# A nanobody against adenylate kinase isoenzyme 6 homolog

A tryptophan on a helix, flanked by a glutamate and an arginine, marked the site on the target, a eukaryotic adenylate kinase isoenzyme 6 homolog. Beside it lay hydrophobic strand residues and aspartate-bearing loops. All structures and outcomes here were model predictions, not experimental results.

Target: MVRKRPNILVTGTPGTGKTTTSSALAEATQLRHINVGDLVKAKNLHDGWDDELDCYIINEDLVCDELEDTMEEGGNIVDYHGCDFFPERWFDLVVVLQTDNTVLYDRLTRRGYSESKLSNNIECEIFQTLLEEAKESYLQDIVLPLKSDSIQDISTNLSTLTEWIRRWQPST

Starting nanobody: EVQLQASGGGLVQAGGSLRLSCAASRSISGALSLGWYRQAPGKQRELVASIFFNDVTNYPDSVKGRFAISRDNAENTVYLQMNSLKPEDTAVYYCNTVWPGRQRFWGQGTQVTVSS

Here is the predicted structure of the unmutated complex.
């Protein structure tokens, strides 16, 4: 179970910049970016579409089956708006991106979210639902909340995470 | 192997302050993160403060603004400053360190008791 490169979960409410942060981090560190939303769609790892929430109804067991070997190899940045069904052993760090309610509202409105979907996601961010789920699902010393309100925040977060990855890998 | 020795607990009146210390047996500059946890009777152990290698800190809402984690790499020591203490803060407090390769080391607990 000792992997040579770390596995990192980047989670947060939709609109907090998960995919932007994950993609940039993958490029900077040569780790693999796994966008779970894209994977679910590409491999049909779902039980259909939720019209009210405008998302796939993910099949968690299929996702875990699909990713098991990849996660055992290590060196992965998993990007998803959930966190509580992944095996705890998969991750060395769980990043929870947080975005100010006003900023998040503006971003989701620009995406064209329905009033129902917008209200649901803003409520989740107000109550920090993902952070609480992460604290319940993982060892708390690997759960790292990071502010993600601006381009400057994303740049700071990339610097932190890139250095964390460098320190995690022992020197040869 | 890192050995950790926590100290500084005791009995304190509500509204008071305490400073916990955790001395490490070797340099802590290589740790990925350092943290303080607490466990009250009948409750699960919970994180109350963490500090990453680059000084990014994390606190749950229950202690945010009242507790402050810090470290002194020259003294191989991590600290928890606890202010505005409440009876609900009564617990055994533990320090831990997280290292590359998923290595974790824990200190012995130190009792903090806050009287009303």
């Amino acid at each position: 179970m000792v992997r040579k490169r770390p596995n990192i979960l980047v989670t947060g409410t939709p609109g907090t910049g998960k995919t932007t942060t994950s993609s940039a981090l993958a490029e900077a560190t040569q780790l693999r970016h796994i966008n779970v939303g894209d994977l679910v769609k590409a491999k049909n790892l779902h039980d259909g579409w939720d019209d009210e929430l405008d998302c796939y109804i993910i099949n968690e067991d299929l996702v875990c089956d699909e990713l098991e070997d990849t996660m055992e190899e290590g060196g992965n940045i998993v990007d998803y708006h959930g966190c509580d069904f992944f095996p705890e052993r998969w991750f060395d760090l769980v990043v929870v991106l947080q975005t100010d309610n006003t900023v998040l509202y503006d971003r989701l409105t620009r995406r064209g979210y329905s009033e129902s979907k917008l209200s649901n996601n803003i409520e989740c961010e107000i109550f920090q639902t993902l952070l609480e789920e992460a604290k319940e699902s993982y060892l708390q010393d690997i759960v790292l909340p990071l502010k993600s309100d601006s381009i400057q925040d994303i740049s700071t977060n990339l610097s932190t995470l890139t250095e964390w990855i460098r320190r995690w890998q022992p020197s040869t | 192997e890192v050995q950790l020795q926590a100290s500084g607990g005791g009995l304190v009146q509500a509204g008071g302050s305490l400073r916990l210390s955790c001395a490490a047996s070797r340099s802590i500059s290589g740790a990925l993160s350092l943290g303080w946890y607490r466990q009250a009777p009948g409750k699960q152990r919970e994180l109350v403060a963490s500090i990453f290698f680059n000084d990014v800190t994390n606190y749950p809402d229950s202690v945010k603004g009242r507790f402050a984690i810090s470290r002194d790499n020259a003294e191989n020591t991590v600290y928890l400053q606890m202010n505005s203490l409440k009876p609900e803060d009564t617990a055994v407090y533990y320090c831990n360190t997280v290292w590359p390769g998923r290595q974790r080391f824990w200190g012995q607990g130190t009792q903090v008791t806050v009287s009303s």

Residues were numbered sequentially along each chain, not by an antibody scheme. Each trial was compared with the parent, the best design at that point.

## The helix and its surroundings

Trial 1 changed serine 33 to threonine in the binder's CDR1 and phenylalanine 53 to isoleucine in CDR2, and the pair ranked higher. Ser33 had only grazed the target's Asp141, whereas Thr33 rested against it and hydrogen-bonded to its backbone. Ile53 kept the phenylalanine's contacts with the target helix at Glu163, Trp164 and Arg167. This trial alone could not divide the credit, and both replacements entered the parent.

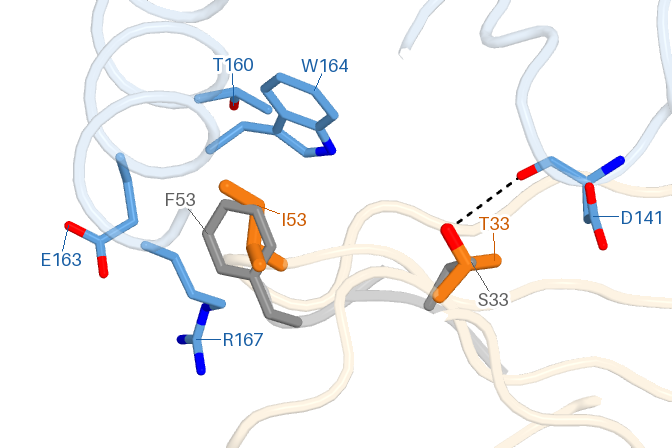
Serine 33 to threonine and phenylalanine 53 to isoleucine near target Asp141, Glu163, Trp164 and Arg167, with old side chains gray, new ones orange and target residues blue. The close-ups each come from a single predicted structure, whose polar contacts are dashed; the text counts only contacts that most of the models share.

In trial 2, tryptophan 99 to leucine in CDR3 was predicted to impair binding severely. Neither side chain touched the target consistently, yet the pose shifted and binder Leu32 left target Arg167. Direct contacts did not explain the loss; the tryptophan may have supported the shape of its own loop.

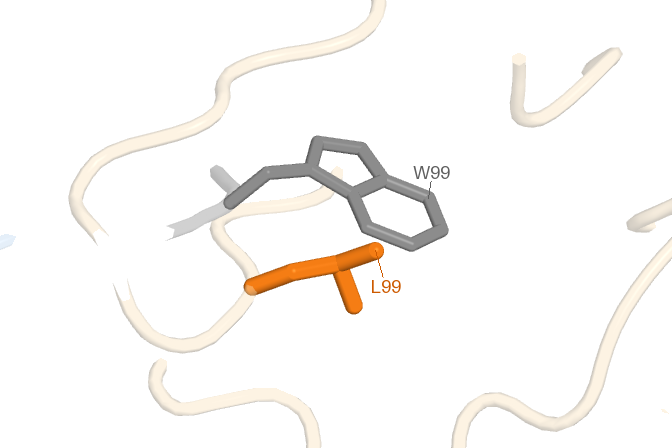
Tryptophan 99 to leucine, with no target residue close enough to draw.

Trial 3 returned isoleucine 53 to phenylalanine and ranked lower. The ring kept the same helix contacts and added target Thr160, but binder Asn54 lost Glu163 and binder Val56 moved from Thr160 to Leu144. With Thr33 unchanged, the comparison isolated an advantage for isoleucine, whose smaller, branched side chain perhaps fitted the helix better.

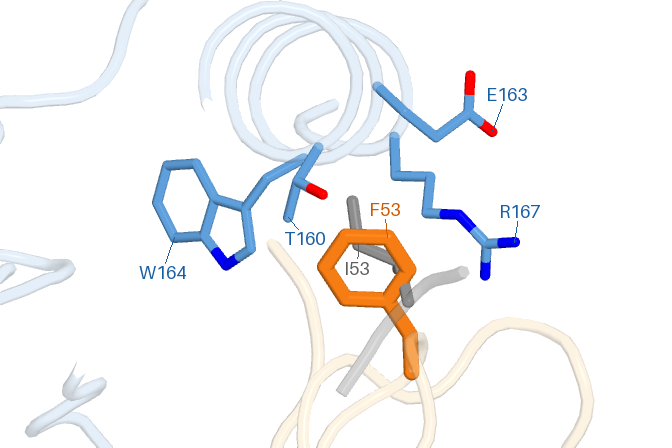
Isoleucine 53 to phenylalanine beside target Thr160, Glu163, Trp164 and Arg167.

Glycine 30 to serine, in CDR1, was predicted to be tolerated in trial 4, leaving the ranking about the same. The glycine had brushed target Arg167, and the serine found no lasting partner, as might be expected at the edge of an interface. The parent kept glycine.

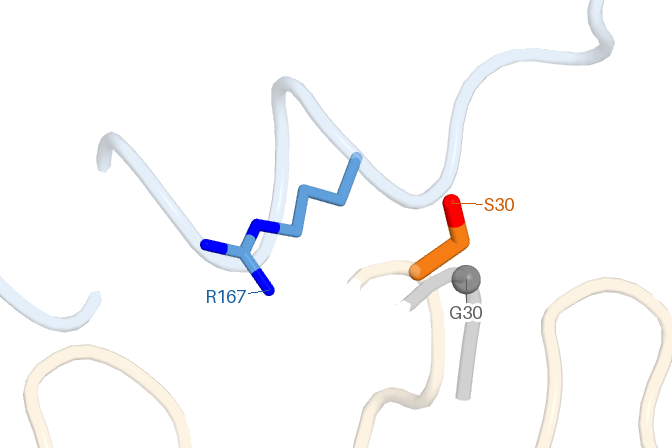
Glycine 30 to serine near target Arg167.

For trial 5, asparagine 54 to serine in CDR2, the predicted effect was negative. Asn54 had leaned on target Glu163, while the shorter serine touched Thr160 instead. Binder Ile53 also lost Glu163, and Leu32 lost Arg167, suggesting that the longer amide helped seat the binder along the helix.

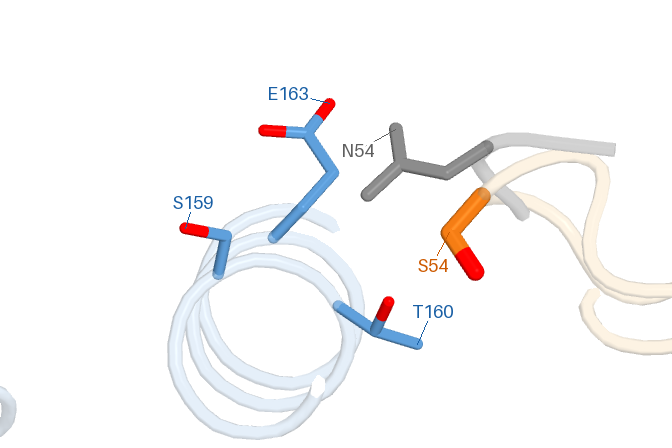
Asparagine 54 to serine beside target Ser159, Thr160 and Glu163.

## Around the target's Pro145

Trial 6 combined leucine 32 to tyrosine in CDR1 with asparagine 58 to histidine in CDR2, for a large predicted loss. In the parent, Leu32 had lain against target Trp164, Arg167 and Trp168, and Asn58 against Pro145. The variant could not be placed reliably. Either ring might have crowded its surroundings, but neither could be blamed alone.

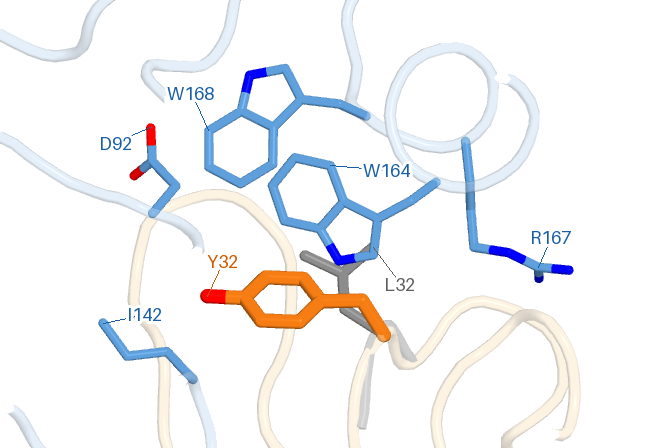
Leucine 32 to tyrosine, laid onto the parent's pose, near target Trp164, Arg167 and Trp168.

In trial 7, asparagine 58 to glutamate ranked far lower. The glutamate kept the contact with target Pro145 and formed a salt bridge with Lys135, but the pose moved: binder Leu32, Phe52 and Ile53 lost target Arg167, Leu93 and Glu163, respectively. The new ion pair apparently did not repay the packing lost elsewhere.

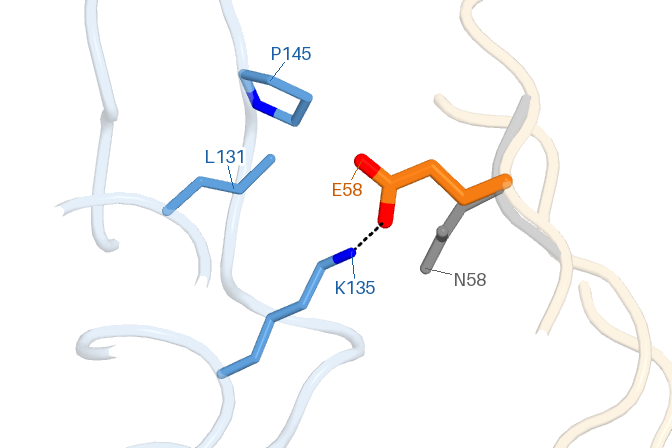
Asparagine 58 to glutamate, with the old binder laid onto the new pose, near target Leu131, Lys135 and Pro145.

Asparagine 58 to isoleucine, in trial 8, was predicted to improve binding. The partner remained target Pro145, whose nonpolar ring plausibly suited a hydrocarbon side chain better than an amide or a carboxylate. Elsewhere, binder Arg102 gained a salt bridge with target Asp92, while Asn54 and Val56 loosened their hold on the helix. Ile58 was carried forward.

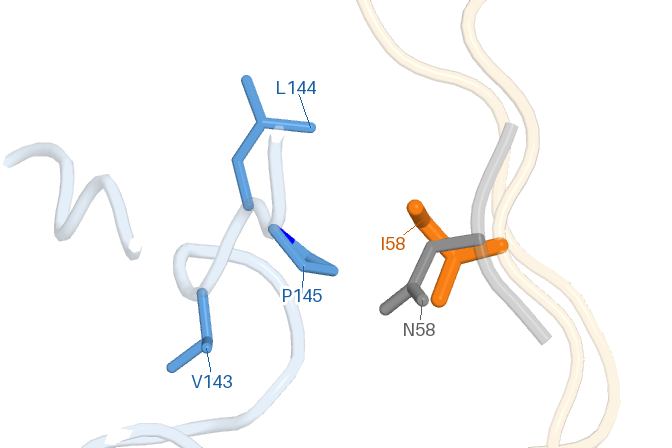
Asparagine 58 to isoleucine beside target Val143, Leu144 and Pro145.

## Contacts of CDR2 and CDR3

Trial 9 paired phenylalanine 52 to aspartate with asparagine 54 to proline, both in CDR2, and was predicted to be severely damaging. Phe52 had covered target Leu93, Asp141, Ile142 and Leu144, while Asn54 lightly touched Ser159, Thr160 and Glu163. No dependable complex emerged. A negative charge on a largely hydrophobic patch, a backbone constrained by proline, or both could have been responsible.

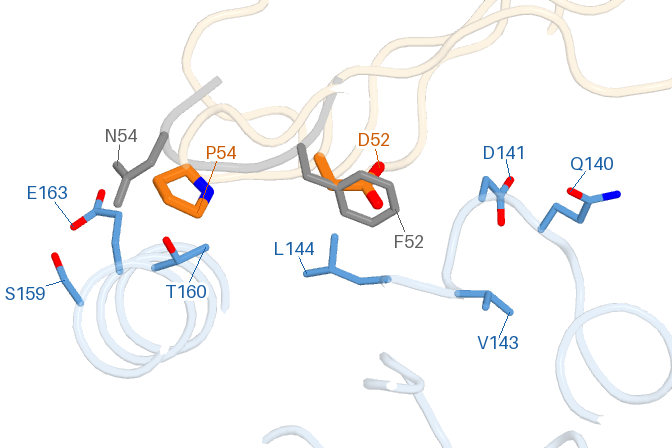
Phenylalanine 52 to aspartate and asparagine 54 to proline, laid onto the parent's pose, near target Asp141, Leu144, Thr160 and Glu163.

Proline 100 to aspartate brought a large predicted loss in trial 10. The CDR3 proline had rested on target Trp168, and the variant's position on the target was uncertain. Aspartate probably sacrificed both a nonpolar contact and the proline's stiffening of the loop.

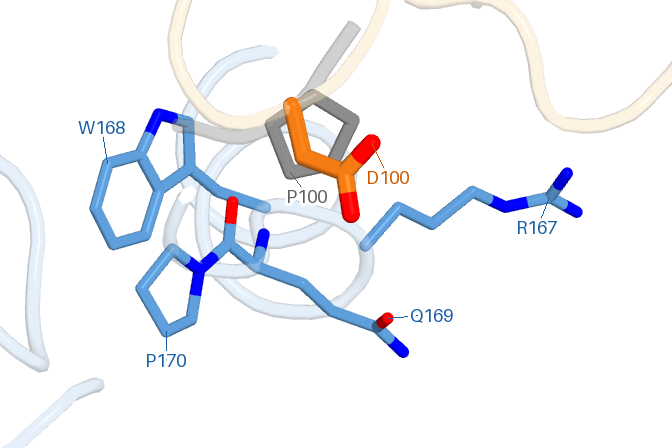
Proline 100 to aspartate near target Arg167, Trp168, Gln169 and Pro170.

Trial 11 repeated isoleucine 53 to phenylalanine, now with Ile58 present, and ranked far lower. The ring kept target Trp164 and Arg167 but traded Glu163 for Thr160, and binder Leu32 lost Trp168. Isoleucine was thus preferred in both backgrounds, again suggesting that the ring fitted the helix less well.

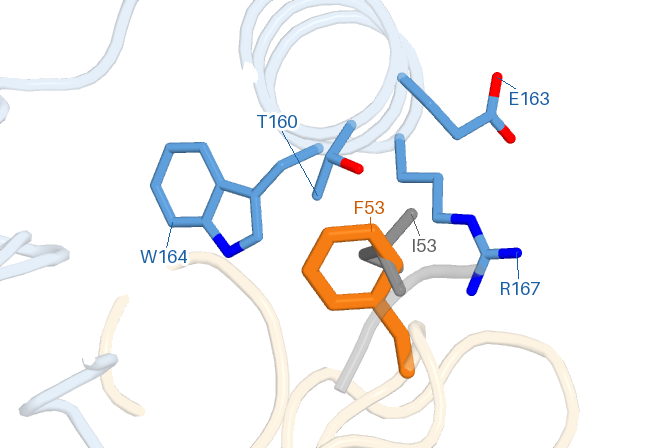
Isoleucine 53 to phenylalanine against target Thr160, Glu163, Trp164 and Arg167.

## The strands and the target's Arg167

In trial 12, phenylalanine 52 to tryptophan was predicted to be advantageous. The larger ring retained target Leu93, Asp141, Ile142 and Leu144 and also reached Val143, probably covering the hydrophobic patch more fully. The backbone of binder Leu47 hydrogen-bonded to target Gln140, and binder Gly101 made a backbone-to-backbone hydrogen bond with Gln169. CDR1 gave up some contacts, including Thr33's bond to Asp141 and Leu32's contact with Trp168. Trp52 joined the parent.

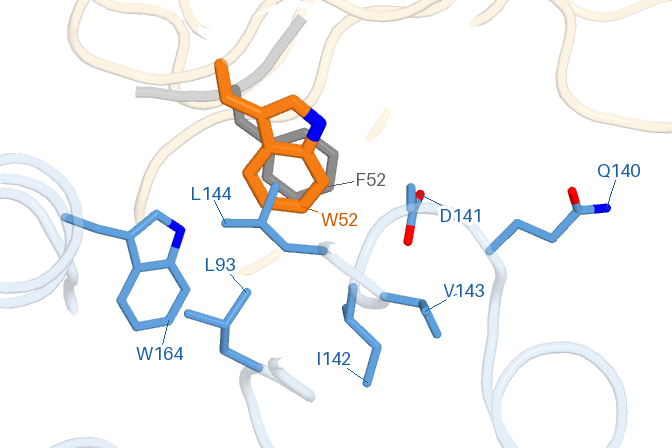
Phenylalanine 52 to tryptophan among target Leu93, Asp141, Ile142, Val143 and Leu144.

The predicted effect of tryptophan 52 to methionine, in trial 13, was strongly negative. Methionine kept target Leu93 and Leu144 and touched Trp164, but lost Asp141, Ile142 and Val143 as the binder shifted. Hydrophobicity alone seemed insufficient here: a flexible chain did not substitute for a broad, rigid ring.

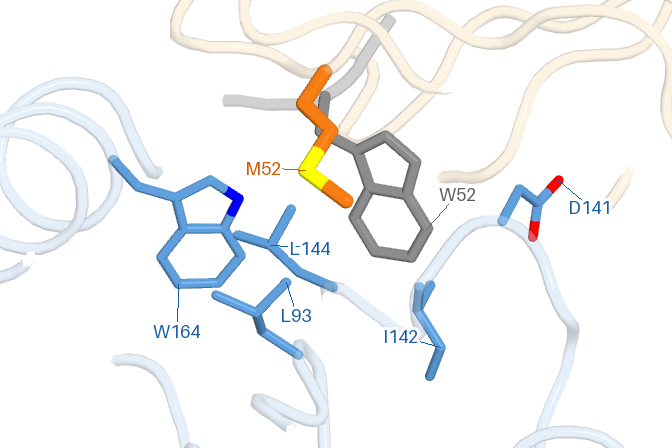
Tryptophan 52 to methionine, with the old binder laid onto the new pose, near target Leu93, Asp141, Ile142, Leu144 and Trp164.

Trial 14 made the replacements leucine 32 to tyrosine and tryptophan 52 to proline, and ranked far lower. Leu32 had touched target Arg167 and Trp52 had spanned the strand patch; the variant had no trustworthy pose. Removing the large ring was a plausible cause, but tyrosine 32 was never tested alone, so its share remained unknown.

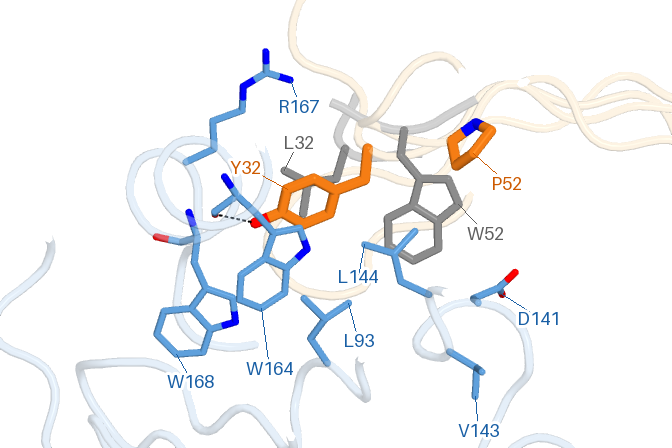
Leucine 32 to tyrosine and tryptophan 52 to proline near target Leu93, Leu144, Trp164 and Arg167.

Leucine 32 to aspartate, in trial 15, was predicted to impair binding. Aspartate turned the contact with target Arg167 into a salt bridge, and the backbones of binder Gly30 and Ala31 also bonded to that arginine. However, binder Trp52 lost Val143 and Leu47 lost its bond to Gln140. Those losses, together with the cost of stripping water from a carboxylate, may have outweighed the gains.

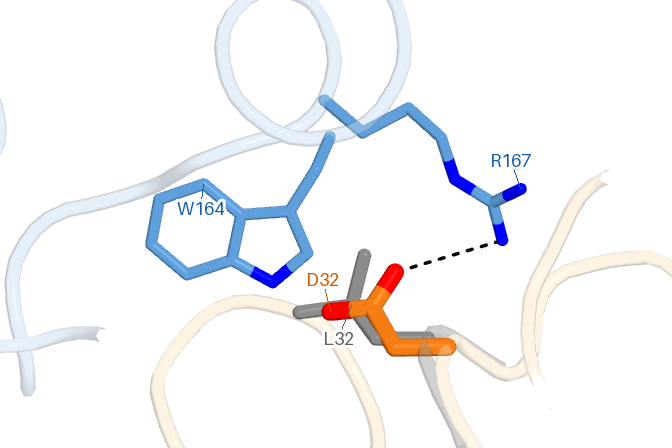
Leucine 32 to aspartate beside target Trp164 and Arg167.

## The whole interface

The best design came from trial 12 and carried Thr33, Trp52, Ile53 and Ile58. It ranked far higher than the start, and its interface was modelled with confidence.

Final nanobody: EVQLQASGGGLVQAGGSLRLSCAASRSISGALTLGWYRQAPGKQRELVASIWINDVTIYPDSVKGRFAISRDNAENTVYLQMNSLKPEDTAVYYCNTVWPGRQRFWGQGTQVTVSS

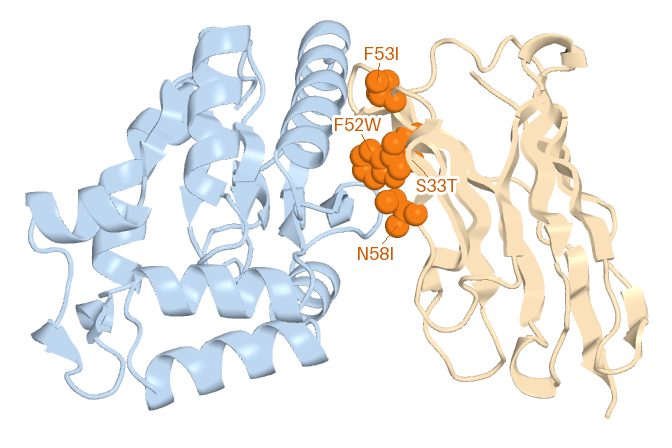
The final complex, with the target pale blue, the binder pale orange and side chains that differ from the start as orange spheres.

The predictions favored an interface carried by CDR2. At binder position 52, they favored a broad aromatic side chain, best tryptophan, over target Leu93 and Asp141 through Leu144. Isoleucine was preferred at 53, against Glu163, Trp164 and Arg167, and at 58, against Leu144 and Pro145. Asparagine at 54 outranked serine and finally hydrogen-bonded to target Ser159 and Thr160.

Around this core, the predictions favored keeping the binder's Leu32, Trp99 and Pro100. Binder Arg102 and Arg104 formed salt bridges with target Asp92 and Asp141, although neither was varied. The choices to avoid were phenylalanine at 53, methionine at 52 and acidic side chains at 32, 58 or 100, even where they offered a new salt bridge.